Antibody Fv design against the DUF4783 domain-containing protein of Puia dinghuensis

The starting design is an antibody Fv whose loops lie across a face of the Puia dinghuensis DUF4783 domain-containing protein built mostly of beta strands. All structures and binding outcomes here are computed predictions, not laboratory measurements.

Target sequence: MVVLTVSFVLVSLRPPLYTVDEITNAIRVGNATELSRYLDSRVDISLPEKTDTYSKIQAEMIIRDFFATNGVQNFLIKHRSSNGGGTEFCVGVLQTRNGDYRTTLFVKQKGDRQLLQELRFQTQ

Starting design: VH: QVQLQQPGAELVKPGASVKMSCKASGYTFTSYSITWVKQRPGQGLEWIGDIIVKYDFPNYNEKFKSKATLTVDTSSSTAYMQLRSLTSEDSAVYYCARTPPPFFPPEDYDAYWGQGTSVTVSS VL: DIVLTQSPVSLAVSLGQRATISCRASESLSFLGVNYLYWYQQKPGQAPKLLIYRASNLASGIPARFSGSGSRTDFTLTIHPVEADDVATYYCQQEYDLPFTFGGGTKLEIK

This is the structural model for those sequences.
């Protein structure tokens, strides 16, 4: 008879700031569409042959092509760090059919959200 | 020409704080980290931490996290380290160095060092 | 924290001979085939100077008589032939994981 709906309270107690987890999960499965939800309006993208600043739409297309061309298989986190002010970086290995890429990313707090500022894929 | 300019000496009293500068020139300040290293007289080198300038992101050795604060002022191309609650154990030379950001691409690694600031906590 | 153990603590070498300095890491410094081990030279009253980066790469402006070798946990700095200008203390440093750490140093003298 007295069953409290504690589920809302427990859901609200989940850890905030899942953005790096969501980003790394999208990278792990090669899902550029999901990754694009976390892109800032301008983002620095570095590929082995080219580095530039792109709009969100351009960055999504470039990342989608990169994932598809290489055949993403997995992503392994080596290091993850936060400054306590909403900036985080993550270093890992993107495993693909074409070999491994050293991957570095930065997110920064923008208002009430964390958004990806930089994403690098390098052959070392 | 890459240069890191540090004040030569600081004389301070126990319990006080000191904020020392590392003024950079000859390169794009936001493209690198500034690393801070401690060396007591006749002793080895200790990594205090670094700051990734582009993102104002400090990394600390846990040993120094309660002692040191690393900051940057990009408008003046200057990095700062503040040491607090000074004791005689803090008397040392403190170097700043320009280093690549941690875990970034290792194409060309170089490291350029300031000449160090000698901190003496009053005797 | 990764501990770097240098040996010997000091050595004396005749001019023209070979000096060999060892650095052993408490865990592997290898990531994607790259070893994040660095060698520095420091003369009294001076800042450290980078000699070798990523175990075996000669830094800009460093003479070829300095060389680095090794992988994973065992690394060596070799100076051959030793010259009078090489009197200094030598440090290894790792940049594999935070906090970055230095070895205890090796003092080289001419005998």
């Amino acid at each position: 008879m007295v069953v409290l709906t504690v589920s809302f309270v427990l859901v609200s107690l989940r850890p905030p700031l899942y953005t790096v987890d969501e980003i790394t999960n999208a990278i792990r499965v090669g899902n550029a569409t999901e990754l694009s939800r976390y892109l800032d309006s301008r983002v620095d993208i570095s590929l082995p042959e080219k580095t530039d600043t792109y709009s969100k739409i351009q960055a999504e297309m470039i990342i989608r092509d990169f994932f598809a061309t290489n055949g993403v298989q997995n992503f392994l986190i080596k290091h993850r760090s936060s400054n306590g002010g909403g900036t985080e970086f993550c270093v890992g290995v993107l495993q693909t059919r074409n070999g491994d890429y050293r991957t570095t990313l930065f997110v920064k707090q923008k208002g009430d959200r964390q958004l990806l500022q930089e994403l690098r894929f390098q052959t070392q | 020409q890459v240069q890191l300019q540090q004040p030569g000496a600081e004389l301070v009293k126990p319990g006080a704080s000191v904020k020392m500068s590392c003024k950079a020139s000859g390169y794009t300040f936001t493209s690198y980290s500034i690393t801070w290293v401690k060396q007591r007289p006749g002793q080895g080198l200790e990594w205090i931490g670094d700051i990734i300038v582009k993102y104002d992101f400090p990394n600390y050795n846990e040993k120094f996290k309660s002692k040191a604060t690393l900051t940057v002022d990009t408008s003046s191309s200057t990095a700062y380290m503040q040491l607090r609650s000074l004791t005689s154990e803090d008397s040392a030379v403190y170097y700043c160095a320009r280093t690549p950001p941690p875990f970034f691409p290792p194409e060309d690694y170089d490291a350029y060092w300031g000449q160090g600031t000698s901190v003496t906590v009053s005797s | 924290d990764i501990v770097l153990t240098q040996s010997p603590v000091s050595l004396a070498v005749s001019l023209g001979q070979r000096a060999t300095i060892s650095c052993r890491a408490s865990e592997s410094l290898s990531f994607l085939g790259v070893n994040y081990l660095y060698w520095y030279q420091q003369k009294p009253g001076q800042a450290p100077k980078l000699l070798i980066y990523r175990a075996s790469n000669l830094a800009s402006g460093i003479p070829a008589r300095f060389s680095g070798s090794g992988s994973r946990t065992d690394f060596t700095l070799t100076i051959h032939p030793v010259e009078a200008d090489d009197v200094a203390t030598y440090y290894c440093q790792q940049e594999y994981d935070l906090p970055f750490t230095f070895g205890g140093g090796t003092k080289l003298e001419i005998k």

Binder residues carry H: for the heavy chain or L: for the light chain, and unprefixed residues belong to the target. Numbering is sequential along each chain.

In CDR-H2, H:Ile52 rests on Phe89 and Phe106, while H:Phe57 covers Ser81, Ser82, Asn83, Thr87 and Phe89. H:Lys54 forms salt bridges with Asp44 and Glu118, and H:Tyr55 hydrogen-bonds to Glu118. In CDR-H3, H:Phe103 sits against His79, Phe89 and Val91, H:Phe104 meets Thr104 and Phe106, and H:Pro105 touches Gln122. On the light chain, L:Phe31, L:Leu32 and L:Tyr36 gather around Arg102, while L:Tyr96 meets Lys78 and L:Leu98 meets His79.

Trial 1. L:p.Tyr96Asp is superior to the starting design by the score and becomes the incumbent, the best design so far. The CDR-L3 tyrosine lies against Lys78 and bonds to it through its backbone, whereas aspartate forms a salt bridge. Pairing the lysine's positive charge probably explains the gain, which comes even though H:Ile52 loses contact with Phe89.

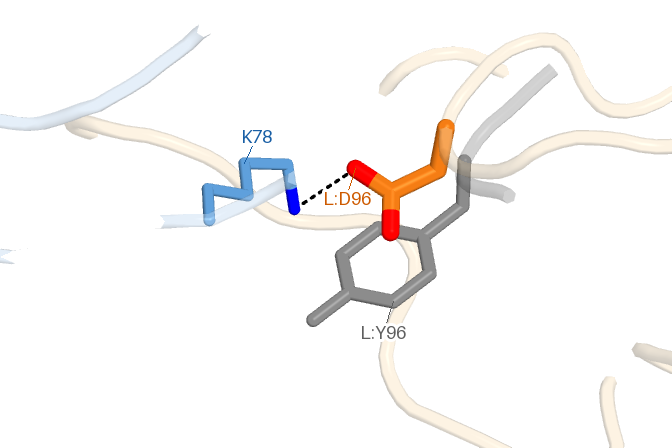
L:p.Tyr96Asp beside Lys78, with the old side chain gray, the new one orange and the target residue blue. The close-ups each come from a single predicted structure, whose polar contacts are dashed; the text goes by what most predictions agree on, which may be fewer bonds.

Trial 2. H:p.Ile52Val with H:p.Phe57Leu is inferior by the score, and the incumbent stays. The shorter valine no longer reaches Phe106. Leucine picks up Phe106 but gives up Ser81 and Thr87. New hydrogen bonds, from the H:Asp56 backbone to Asn83 and from H:Asn59 to Ser81, apparently cannot repay the loss of hydrophobic bulk in CDR-H2.

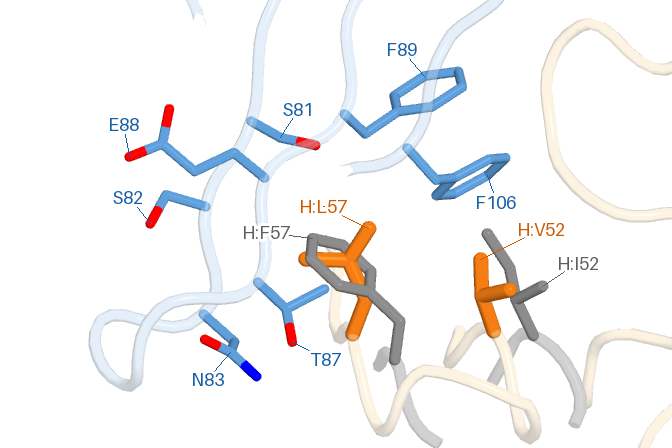
H:p.Phe57Leu and H:p.Ile52Val, with Ser81 to Asn83, Thr87, Phe89 and Phe106.

Trial 3. H:p.Pro102Lys and H:p.Phe103Leu together are inferior by the score and are dropped. The proline only grazes Phe89, and the lysine replacing it takes over the backbone hydrogen bond to Arg102 from H:Phe103. Leucine keeps Phe89 but leaves His79 and Val91 for Thr104 and Phe106, and L:Tyr36 loses its bond to Arg102. Removing the rigid proline may let CDR-H3 slip.

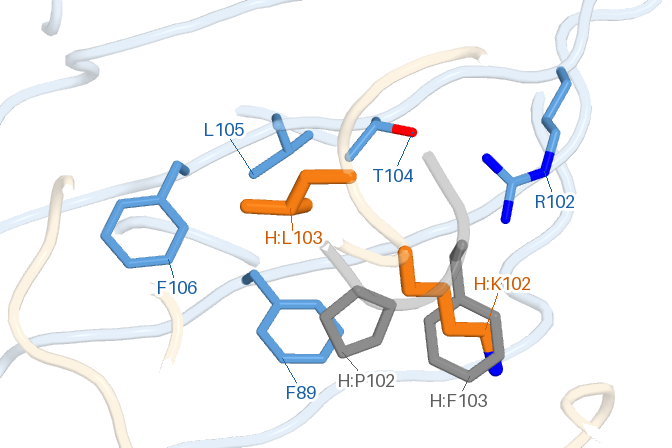
H:p.Phe103Leu and H:p.Pro102Lys near Phe89, Arg102, Thr104 and Phe106, with the old binder overlaid on the new pose.

Trial 4. Combining H:p.Phe104Tyr with L:p.Asp96Tyr gives a design inferior by the score, so neither is kept. In the incumbent, H:Phe104 lies against Arg120, and tyrosine does the same. The restored L:Tyr96 loses the Lys78 salt bridge and finds no lasting contact. Given trial 1, the reversion is the likelier cause, and the added hydroxyl's effect remains unknown.

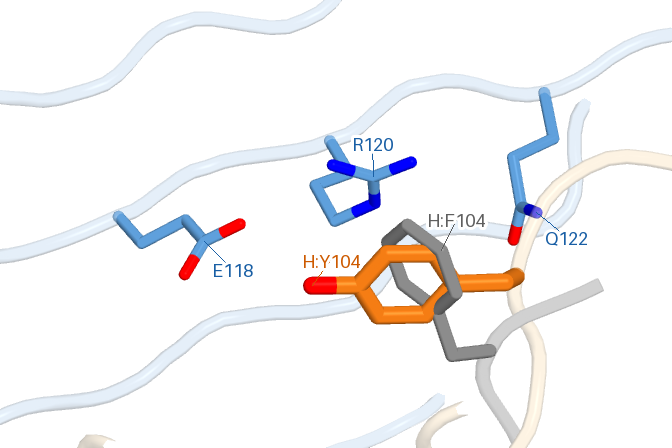
H:p.Phe104Tyr with Glu118, Arg120 and Gln122.

Trial 5. H:p.Ile52Leu plus H:p.Phe57Pro is far inferior by the score and is set aside. Leucine, branched differently from isoleucine, misses Phe106, and proline retains only Asn83 from the broad patch under the phenyl ring. H:Tyr55 trades Gln117 for Phe89. Lost packing is a plausible cause, and proline may also distort the CDR-H2 backbone.

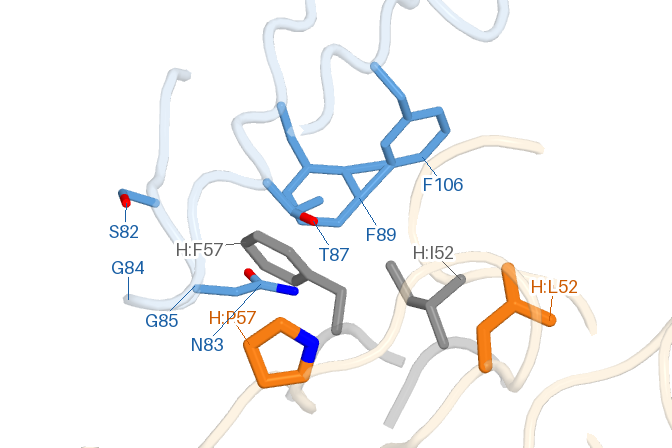
H:p.Phe57Pro and H:p.Ile52Leu, with Ser82 to Gly85, Thr87, Phe89 and Phe106.

Trial 6. With H:p.Phe104Pro and L:p.Val34Ala, the design is inferior by the score, and the incumbent stands. Proline contacts Arg102 in place of Arg120, and alanine only brushes Gln124, which valine rests against. The neighbouring H:Phe103 abandons His79, Phe89 and Val91 for Phe106 and Arg120, so the cost may lie partly in a rearranged CDR-H3.

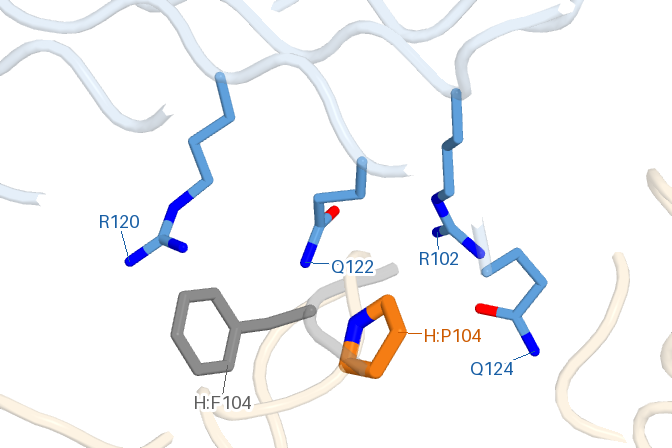
H:p.Phe104Pro among Arg102, Arg120, Gln122 and Gln124.

Trial 7. H:p.Pro105Gly with L:p.Glu95Gln is superior by the score, and both pass into the incumbent. Glycine keeps little of proline's contact with Gln122, and neither L:Glu95 nor L:Gln95 consistently touches the target. The contacts do not explain the gain. A freer CDR-H3 backbone or the removal of a charge could contribute, but the two are not tested apart.

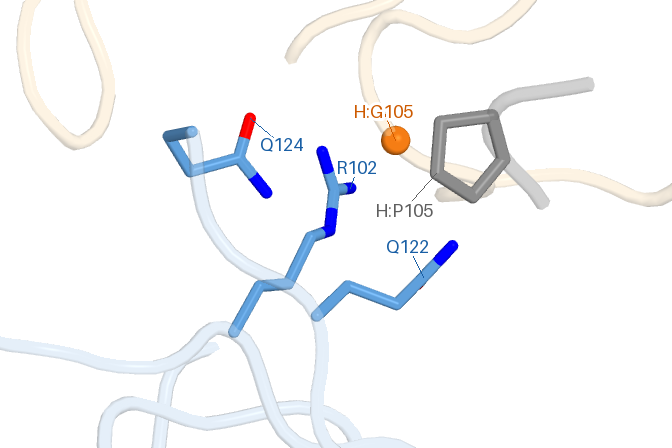
H:p.Pro105Gly with Arg102, Gln122 and Gln124.

Trial 8. H:p.Tyr55Lys and H:p.Gly105Asp prove inferior by the score and are not adopted. The tyrosine lies against Phe106 and Gln117 and bonds to Glu118. Lysine keeps Phe106 and forms a salt bridge with Glu118, but H:Lys54 loses its own bridge there, suggesting that the adjacent lysines compete. H:Phe57 gains Phe106, while the aspartate, like glycine, scarcely reaches Gln122.

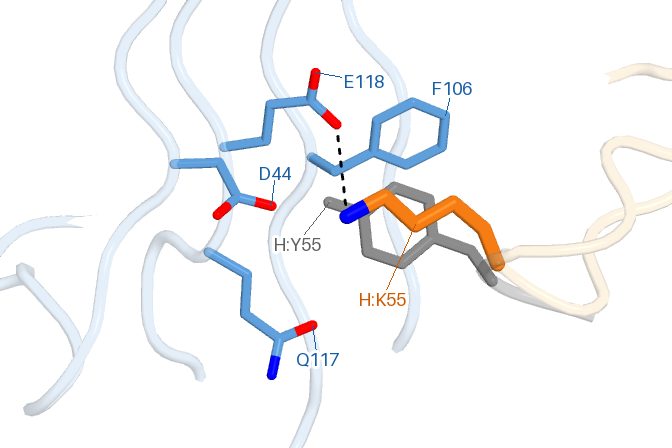
H:p.Tyr55Lys with Asp44, Phe106, Gln117 and Glu118.

Trial 9. Pairing H:p.Phe103Leu with L:p.Phe31Lys is far inferior by the score, leaving the incumbent in place. The variant cannot be placed reliably on the target, so its contacts are unknown. In the incumbent, H:Phe103 covers His79, Phe89 and Val91, and L:Phe31 lies against Lys78, Val93 and Arg102. A lysine beside those two positive residues would plausibly replace packing with repulsion.

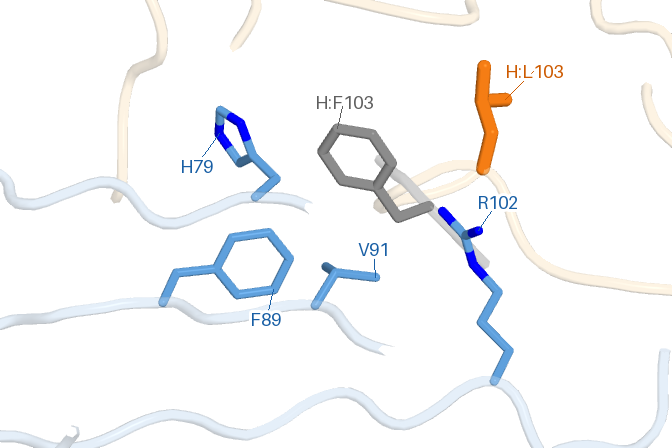
H:p.Phe103Leu with His79, Phe89, Val91 and Arg102.

Trial 10. H:p.Phe103Leu with L:p.Tyr36Glu is superior by the score, and both are carried forward. Leucine preserves phenylalanine's contacts with His79, Phe89 and Val91 and its backbone bond to Arg102. Glutamate gives up tyrosine's hydrogen bond and packing with Arg102 and only skims it, though longer-range charge attraction may help. H:Phe104 gains Thr104, and L:Leu98 loses His79. The contrast with trial 9 comes from the light-chain changes, but whether leucine itself helps is unresolved.

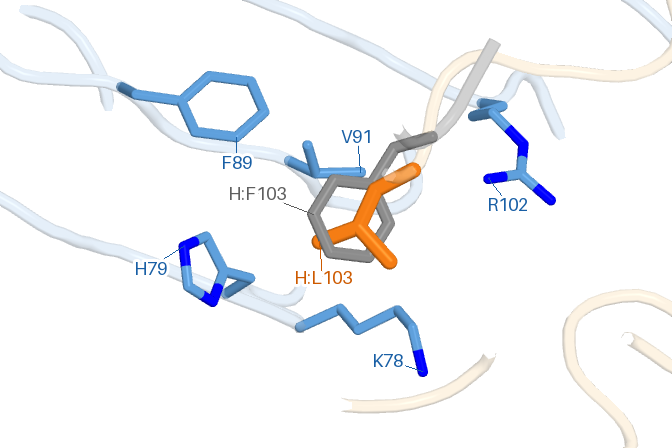
H:p.Phe103Leu with Lys78, His79, Phe89, Val91 and Arg102.

Trial 11. H:p.Phe57Tyr is inferior by the score, so phenylalanine stays. Tyrosine covers the same patch and adds hydrogen bonds to Ser81 and the Ser82 backbone, while L:Asp96 loses the backbone bond to Lys78 that it makes in the incumbent. The local contacts do not account for the decline. Stripping water from the hydroxyl may cost more than the new bonds return.

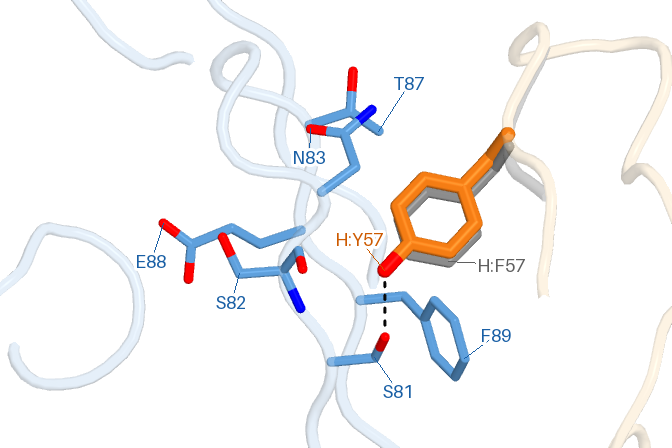
H:p.Phe57Tyr with Ser81 to Asn83 and Thr87 to Phe89.

Trial 12. H:p.Ile52Leu and H:p.Phe104Gly are far inferior by the score and are discarded. Leucine again misses Phe106. The incumbent's H:Phe104 spans Thr104, Phe106 and Arg120, whereas glycine hardly reaches even Arg120. H:Leu103 shifts from His79 and Val91 to Thr104, H:Tyr55 loses Gln117, and L:Phe31 gains Val91. The ring may both cover the strands and help position its neighbour.

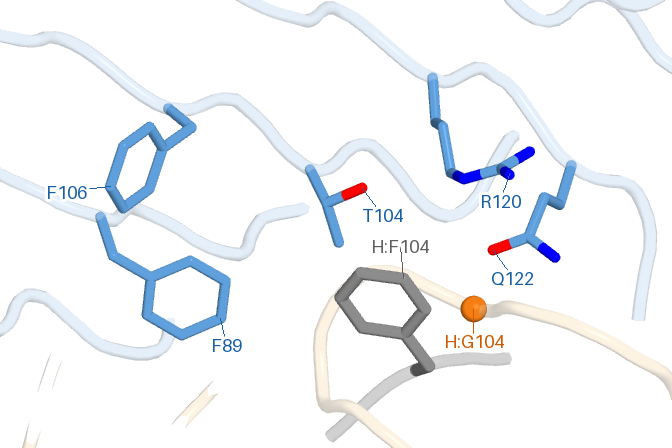
H:p.Phe104Gly with Phe89, Thr104, Phe106, Arg120 and Gln122.

Trial 13. H:p.Tyr55Trp is about level by the score, and the incumbent keeps tyrosine. Tryptophan preserves the contacts with Phe106 and Gln117 and the hydrogen bond to Glu118, and adds packing against that glutamate. Either aromatic hydrogen-bond donor seems to serve, with no evident benefit from the larger ring.

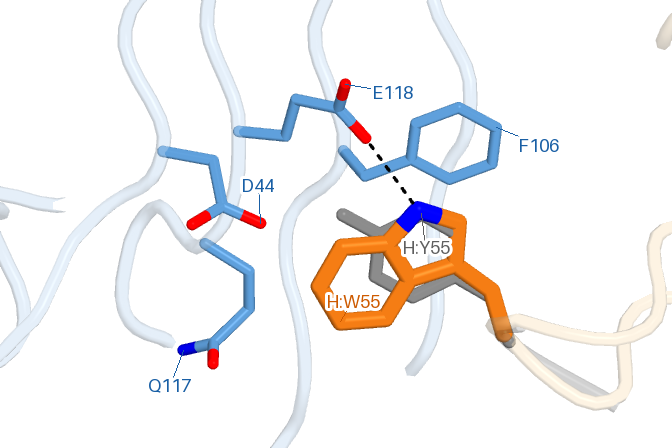
H:p.Tyr55Trp with Asp44, Phe106, Gln117 and Glu118.

Trial 14. H:p.Phe57Leu with H:p.Leu103Val is far inferior by the score, and neither is retained. H:Leu57 gains Glu88 but loses Ser82 and Asn83. Valine leaves His79, Phe89 and Val91 for Thr104 and Arg120, while H:Pro102 takes over Phe89 and the backbone bond to Arg102. H:Phe104 loses Thr104, Phe106 and Arg120. CDR-H3 appears to slip by one residue, and a new bond from H:Asn59 to Ser81 does not seem to compensate.

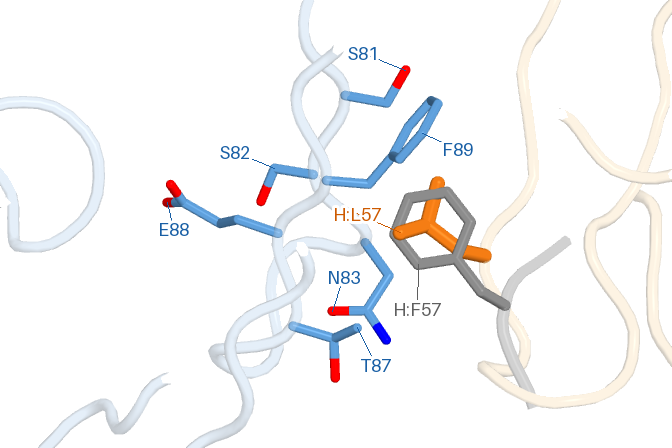
H:p.Phe57Leu with Ser81 to Asn83 and Thr87 to Phe89.

The best design overall comes from trial 10 and carries H:p.Phe103Leu, H:p.Pro105Gly, L:p.Tyr36Glu, L:p.Glu95Gln and L:p.Tyr96Asp. It is far superior to the starting design by the score, and its interface is predicted with confidence.

Final design: VH: QVQLQQPGAELVKPGASVKMSCKASGYTFTSYSITWVKQRPGQGLEWIGDIIVKYDFPNYNEKFKSKATLTVDTSSSTAYMQLRSLTSEDSAVYYCARTPPPLFGPEDYDAYWGQGTSVTVSS VL: DIVLTQSPVSLAVSLGQRATISCRASESLSFLGVNELYWYQQKPGQAPKLLIYRASNLASGIPARFSGSGSRTDFTLTIHPVEADDVATYYCQQQDDLPFTFGGGTKLEIK

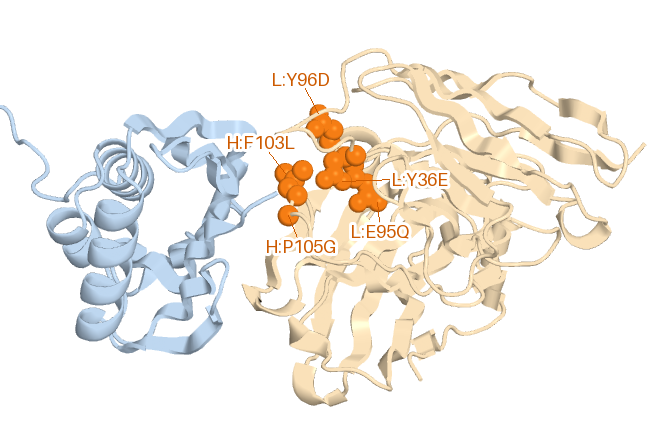
The whole final complex, with the target pale blue, the binder pale orange and side chains that differ from the start as orange spheres.

For this target, the predictions favor a hydrophobic centre over the strands. That means H:Ile52 on Phe106, a plain phenyl ring at H:Phe57, leucine or phenylalanine at H:103 over His79, Phe89 and Val91, and an aromatic H:Phe104 across Thr104, Phe106 and Arg120. L:Phe31 and L:Leu32 extend this cover to Val93 and Arg102, while H:Pro106 and L:Val34 meet Gln124.

Around that centre, they favor complementary polar groups: L:Asp96 for Lys78, H:Lys54 for Asp44 and Glu118, and tyrosine or tryptophan at H:55 to bond with Glu118. Only the L:Asp96 gain is isolated by a single change. H:Leu103, H:Gly105, L:Gln95 and L:Glu36 are each favored as part of a pair.

The predictions disfavor a hydroxyl on H:Phe57, despite its extra hydrogen bonds. On the evidence of paired changes, they also argue against shrinking H:Phe57 or H:Phe104, reshaping H:Ile52, placing lysine at L:31 or H:55, and CDR-H3 changes that draw H:103 away from His79, Val91 and its backbone bond to Arg102.